The target is an AsnC family transcriptional regulator from Sphingomonadaceae.

Target sequence: MMQRFFIFVQAATGKASELGVAIAKSRISYIKDISSISGKWDLLLRVEIDGRRDVSQDVISQLFRFPNIVKTKTVVAYAVYDPADYTLEDDFD

Starting nanobody, numbered sequentially along the chain: QVQLQESGGGLVQAGGSLRLSCAASGTIVSSNIMGWYRQAPGKERELVAGILISGSTIYADSVKSRFTISRDNAKNTVYLQMNSLKPEDTAVYYCAALGVGEDSRKYWGQGTQVTVSS

Predicted complex (target, then binder):
Amino acid sequence: MMQRFFIFVQAATGKASELGVAIAKSRISYIKDISSISGKWDLLLRVEIDGRRDVSQDVISQLFRFPNIVKTKTVVAYAVYDPADYTLEDDFD
Amino acid sequence: QVQLQESGGGLVQAGGSLRLSCAASGTIVSSNIMGWYRQAPGKERELVAGILISGSTIYADSVKSRFTISRDNAKNTVYLQMNSLKPEDTAVYYCAALGVGEDSRKYWGQGTQVTVSS
């Protein structure tokens, strides 16, 4: 079952755009998209991976390659709403 | 307070060997991804070698088979054995640590100069 994580990334000063491009070009399969965000964090990575133990070893280890990463915060995300679990009123025919 | 202190740099002739050491305090090397970067004048800092918490290693293509990263948990120290050195390996070498988990910060040493003469 796929597990979803969001990784907030702080880049070295003035390096956020360069870092985002470098991560995108690395084609890390677990990273599904990269957003530039406002506030104290520079980038937001959406990660989908099979099994939650692999995030800290597989994804964080690949991020170690990028010298412009200052710090990260990893958040596990669980669906609050999944349309597949939603009972529709149209079940009454 | 996390501190990383490199040692073992110096001048060496091409084809020679050096062993760099990175002594850590304020953190445990086996609880971090540990590694070595290098930066030549006017160039960007690049990854040379890394050792994961599991003990698995990664290397830049330009150094693989010539350089070996290792760690000694009893001494809380990470090593970079550099063999068959080339003038292109001349750079300041930095030790780095990155913790894994919910909150992670990268820490850097001060750097040690390696100069390879032809």
């Amino acid at each position: 079952m796929m597990q979803r994580f969001f990784i907030f990334v702080q880049a070295a000063t003035g390096k956020a755009s360069e870092l985002g491009v470098a991560i995108a070009k690395s084609r890390i399969s677990y990273i599904k998209d990269i957003s530039s965000i406002s506030g104290k964090w520079d980038l937001l990575l959406r990660v989908e991976i099979d099994g939650r133990r692999d995030v800290s070893q597989d994804v964080i280890s690949q991020l170690f390659r990028f010298p412009n990463i200052v710090k990260t915060k990893t958040v596990v995300a669980y669906a609050v709403y999944d349309p597949a679990d939603y009972t529709l009123e149209d079940d009454f025919d | 307070q996390v501190q990383l202190q490199e040692s073992g740099g110096g001048l060496v002739q091409a084809g020679g060997s050096l062993r760099l050491s990175c002594a850590a305090s304020g953190t445990i090397v086996s609880s971090n991804i540990m590694g070595w970067y290098r930066q030549a004048p006017g160039k960007e800092r690049e990854l040379v070698a890394g050792i994961l918490i599991s003990g698995s290693t990664i290397y830049a293509d330009s150094v693989k088979s010539r350089f070996t990263i290792s760690r000694d948990n009893a001494k809380n120290t990470v090593y970079l054995q550099m063999n068959s050195l080339k003038p292109e390996d001349t750079a300041v070498y930095y030790c780095a640590a990155l913790g894994v988990g919910e909150d992670s910060r990268k820490y850097w040493g001060q750097g040690t100069q390696v100069t390879v003469s032809s």

All structures and binding effects here came from computation rather than measurement.

The first variant combined G50V in the nanobody's CDR2 with R105L in CDR3, and predicted binding was reduced. G50 had grazed the target's F64, while R105 had lain against the target's K71, positive charge beside positive charge. Leucine removed that pairing, but the variant had no reliable pose from which to judge either replacement.

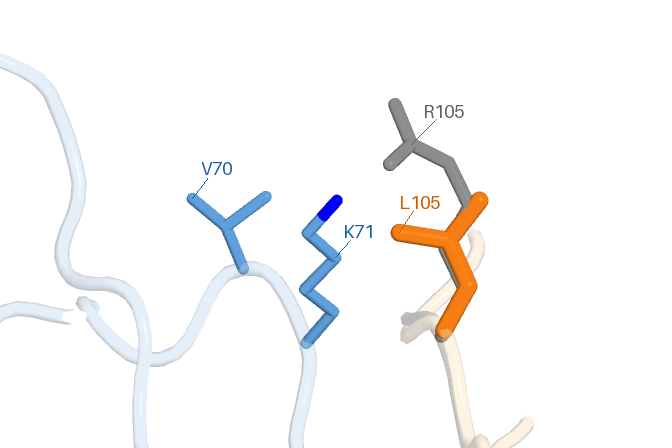
R105L beside the target's V70 and K71, with the old side chain gray, the new one orange and target residues blue. Dashes in these pictures mark polar contacts in a single prediction; the description keeps to bonds found in a majority of the models.

G35S, in CDR1, was predicted to be strongly deleterious. The glycine had only brushed the target's F64, yet with serine no convincing complex emerged. There may be no room here for even a small side chain.

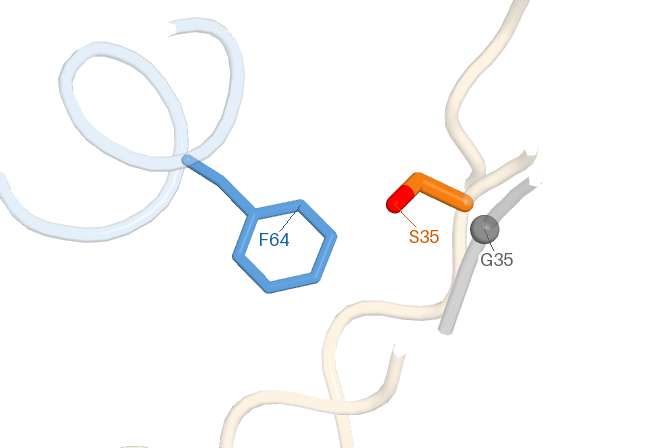
G35S with the target's F64.

With V100S and S104A, both in CDR3, predicted binding improved. Valine had packed against the target's S56 and I60, whereas serine found no lasting contact. Alanine kept the backbone hydrogen bond from position 104 to the target's T72, which needs no side-chain hydroxyl. The binder's L52 also left the target's S61. These contacts do not explain the gain, but both replacements entered the baseline.

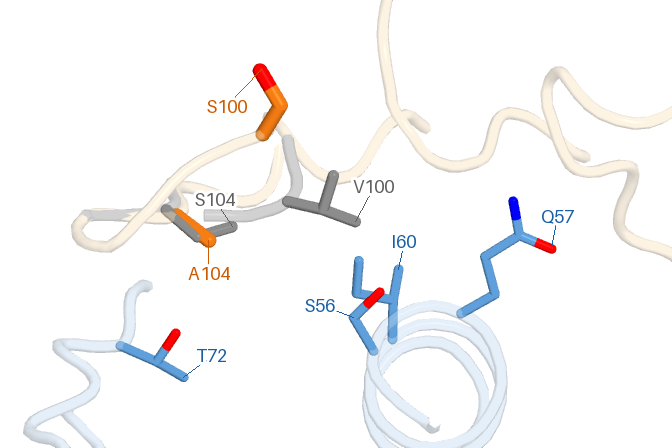
S104A and V100S with the target's S56, Q57, I60 and T72.

The CDR3 pair A97F and R105W underperformed that baseline by a wide margin in silico. Tryptophan lay across the target's V70 and K71, but phenylalanine, like the alanine before it, hardly reached the target's F64. The binder's A96 lost its packing on F64, so the added bulk may have displaced the base of the loop.

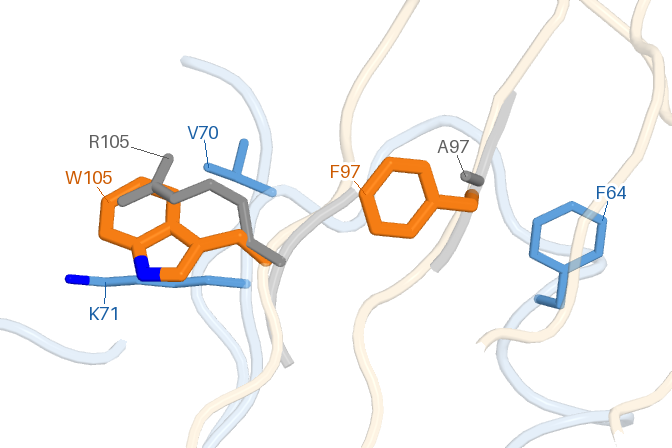
R105W and A97F with the target's F64, V70 and K71.

Predicted binding fell sharply with L98E and K106E in CDR3. L98 had rested on the target's L63 and F64, and K106 had hydrogen-bonded to the backbone of the target's F66 and V70. The variant could not be placed with confidence. Carboxylates probably suit this greasy surface poorly, though either replacement could have been responsible.

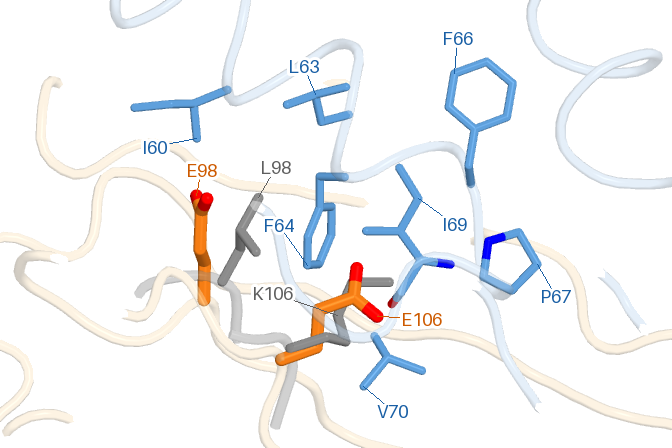
K106E and L98E, laid onto the earlier design's pose, with the target's I60, L63, F64, F66, P67, I69 and V70.

R105V alone was predicted to be deleterious. Valine still packed on the target's K71, without arginine's like charge. Elsewhere, the binder's L52 regained the target's S61, while its I58 lost the target's R65. Removing the positive charge was therefore not enough, and a longer or more polar side chain may suit this position.

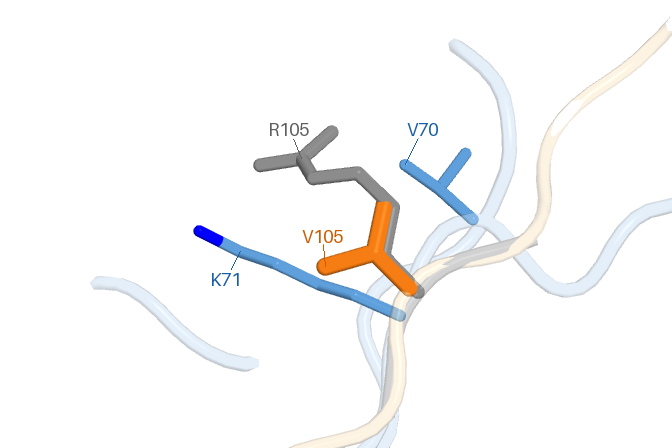
R105V with the target's V70 and K71.

Next came I33N in CDR1 with R105Q, a variant that outperformed the baseline in silico. Isoleucine had packed on the target's I60, S61 and F64. Asparagine gave up I60, kept the others and added a hydrogen bond to S61. Glutamine replaced the like-charge pairing at the target's K71 with a hydrogen bond to the backbone of V70. The binder's L52 also reached F64, and its E44 formed a salt bridge with the target's K15. Either amide could have helped, and both were carried forward.

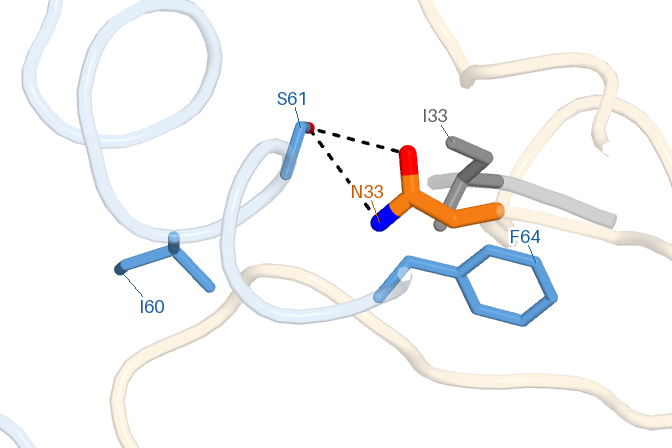
I33N with the target's I60, S61 and F64.

A96D with L98V, in CDR3, greatly reduced predicted binding. Alanine had packed on the target's F64, but aspartate held no steady contact. The shorter valine retained F64 and lost the target's L63. The binder's Y37 also came away from F64, and its Q105 lost the hydrogen bond to V70. Added charge and shorter reach may each have loosened the hydrophobic center.

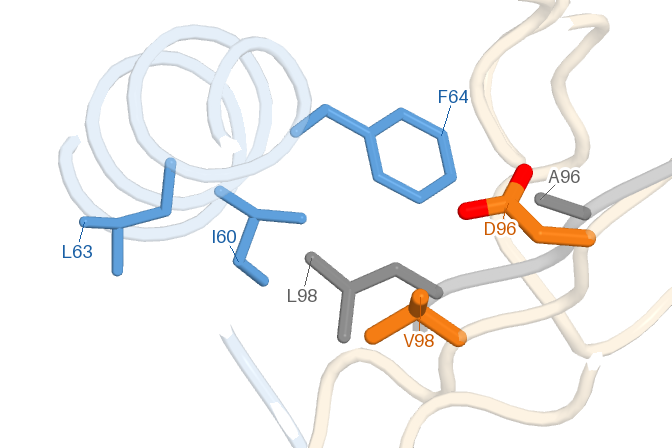
L98V and A96D with the target's I60, L63 and F64.

Pairing the reversal N33I with S54L in CDR2 was predicted to be deleterious. Isoleucine recovered the target's I60 at the cost of the hydrogen bond to S61. Leucine packed on the target's Q57, which serine had merely skimmed. Meanwhile, the binder's L52 lost the target's F64, and its L98 lost L63. This suggested that asparagine was useful at position 33, although S54L clouded the comparison.

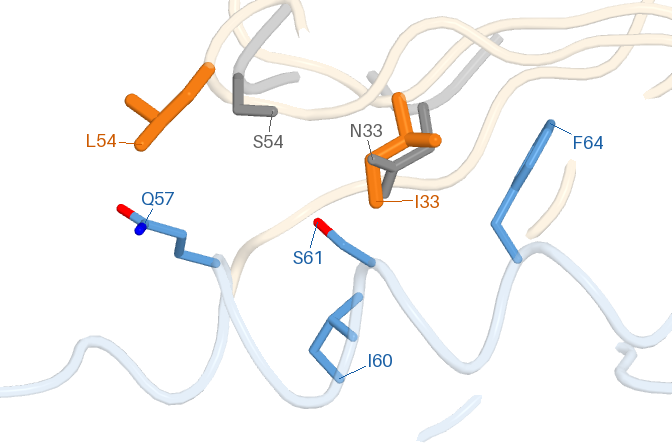
N33I and S54L with the target's Q57, I60, S61 and F64.

The single CDR3 replacement K106M improved predicted binding. Lysine had packed on the target's F64 and V70 and hydrogen-bonded to the backbone of F66. Methionine kept only the F64 packing, along with the backbone hydrogen bond to V70 that both residues made. Next door, the binder's Q105 traded its bond to V70 for packing on the target's K71. A flexible, uncharged chain is plausibly easier to bury beside F64 than lysine is. M106 joined the baseline.

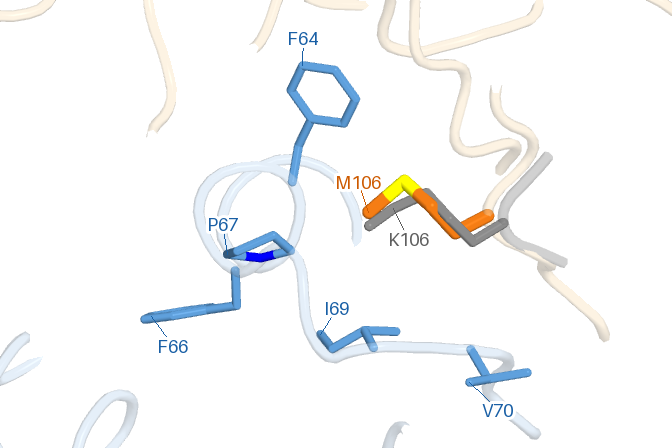
K106M with the target's F64, F66, P67, I69 and V70.

The variant carrying L98I and E102Q in CDR3 markedly underperformed in silico. Leucine had spanned the target's I60, L63 and F64, while isoleucine, which branches closer to the backbone, reached only F64. Glutamine preserved the backbone hydrogen bond to the target's T74 but lost glutamate's salt bridge to K73. The binder's N33 also lost the target's S61. Lost packing and lost charge pairing could both have contributed.

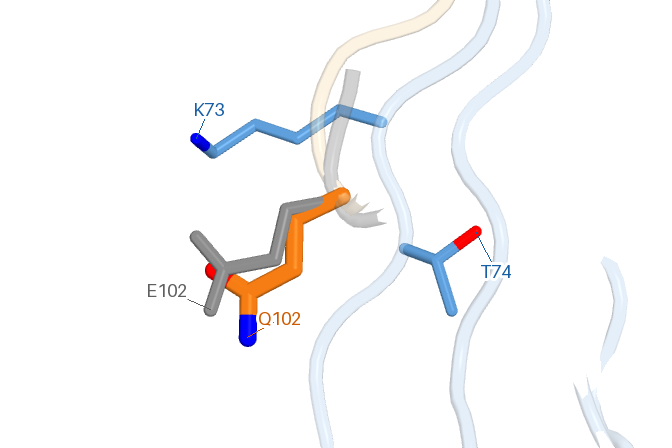
E102Q with the target's K73 and T74.

G35M in CDR1 and D103Q in CDR3 brought a large drop in predicted binding. No dependable pose remained. Glutamine could not replace aspartate's salt bridge with the target's K73, and methionine added bulk near the target's F64. Since serine alone had been so costly at position 35, crowding there was a reasonable suspect.

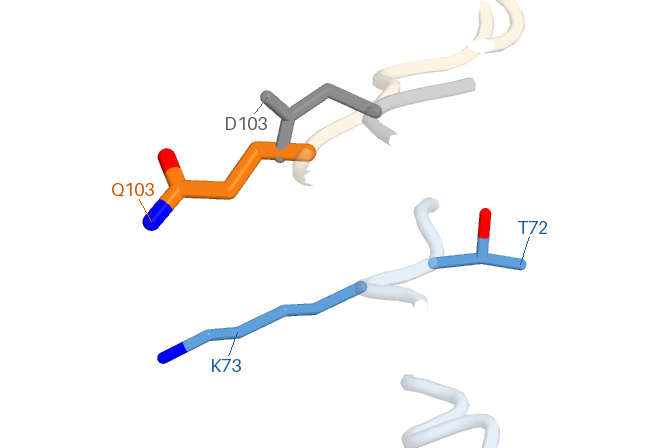
D103Q with the target's T72 and K73.

Together, M34L in CDR1 and A96P in CDR3 were predicted to be highly deleterious. M34 had made only glancing contact with the target's F64, while A96 had packed against it. Proline lacks a backbone NH and may have distorted the strand leading into CDR3, but without a trustworthy pose the cause stayed open.

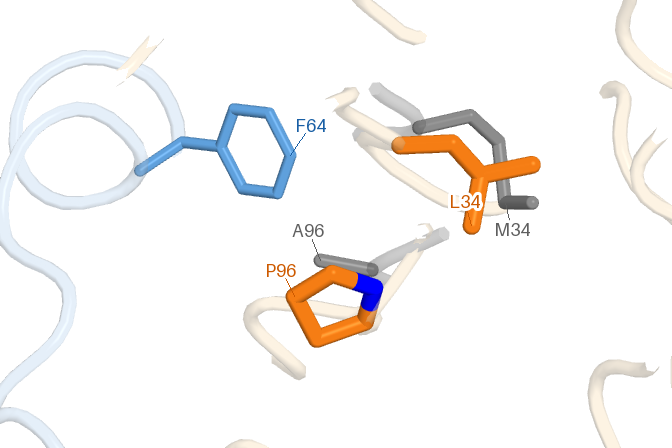
A96P and M34L, laid onto the earlier design's pose, with the target's F64.

Predicted binding was also much reduced by G50R in CDR2 with S100G in CDR3. The old residues had lightly touched the target's F64 and I60, respectively. As with G50V, no clear pose was found, which hinted that position 50 has little space, though glycine at 100 may also have loosened the loop.

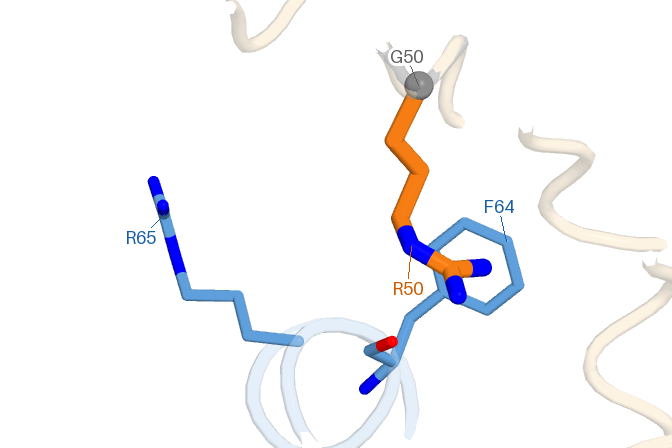
G50R, laid onto the earlier design's pose, with the target's F64 and R65.

S100I with D103Y, in CDR3, left predicted binding essentially unchanged. Isoleucine packed on the target's Q57 and I60, where serine had scarcely made contact. Tyrosine exchanged the salt bridge to the target's K73 for packing against it. The effects may have been small or may have canceled, and the baseline stayed as it was.

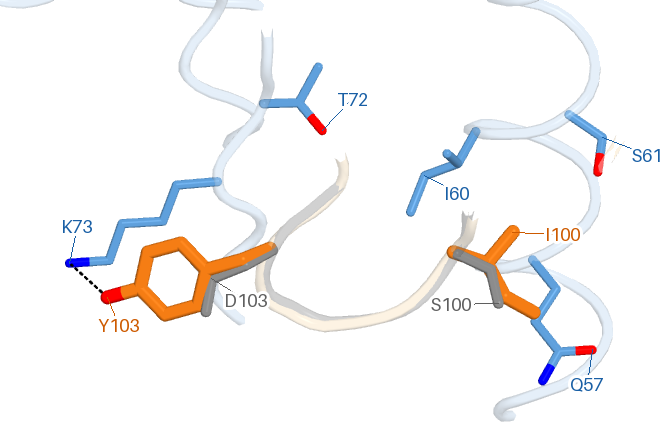
S100I and D103Y with the target's Q57, I60, S61, T72 and K73.

With N33L in CDR1 and G101I in CDR3, the variant heavily underperformed in silico. Leucine packed on the target's I60 and F64 but lost asparagine's hydrogen bond to S61. Isoleucine packed on the target's S56 and I60 and made a backbone hydrogen bond to T74, far more engagement than glycine had offered. As in the N33I variant, however, the binder's L52 lost F64 and its L98 lost L63. New packing at the edge apparently did not offset a disturbed center.

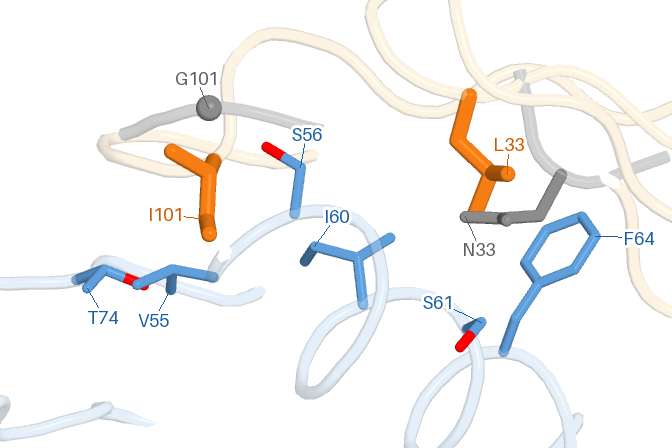
G101I and N33L with the target's V55, S56, I60, S61, F64 and T74.

The best design overall carried I33N, V100S, S104A, R105Q and K106M. Its predicted binding was greatly improved over the start, and its interface was modelled with confidence.

Final sequence: QVQLQESGGGLVQAGGSLRLSCAASGTIVSSNNMGWYRQAPGKERELVAGILISGSTIYADSVKSRFTISRDNAKNTVYLQMNSLKPEDTAVYYCAALGSGEDAQMYWGQGTQVTVSS

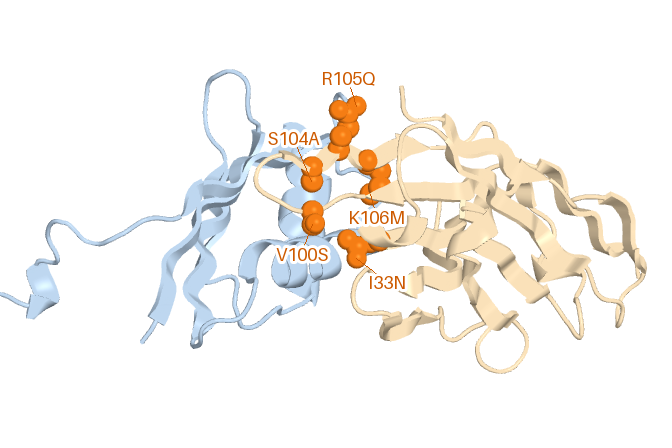
The whole final complex, with the target pale blue, the binder pale orange and side chains that differ from the start as orange spheres.

The predictions favor a binder that closely surrounds the target's F64, here with N33, L52, A96, L98 and M106. They favor a small residue at 96, leucine at 98 to reach the target's I60 and L63, methionine over lysine at 106, and asparagine at 33 to hydrogen-bond with the target's S61. Alongside, the binder's Y37 bonds to the backbone of F64 and R65, its L47 and I58 pack on R65, and its Y37 and W108 cover P67.

The modelled interface also pairs the backbone of CDR3 positions 102, 104 and 106 with the target's T74, T72 and V70. The binder's E102 and D103 complement the target's K73, though the salt bridge from 103 appeared replaceable. Beside the target's K71, the favored design has a neutral, polar glutamine at 105.

The predictions argue against replacing G35 and, less directly because the replacements came in pairs, against enlarging G50, placing acids near the target's F64, or putting hydrophobic residues at 33 and 105. They favor preserving the fit around F64 over adding packing at the rim.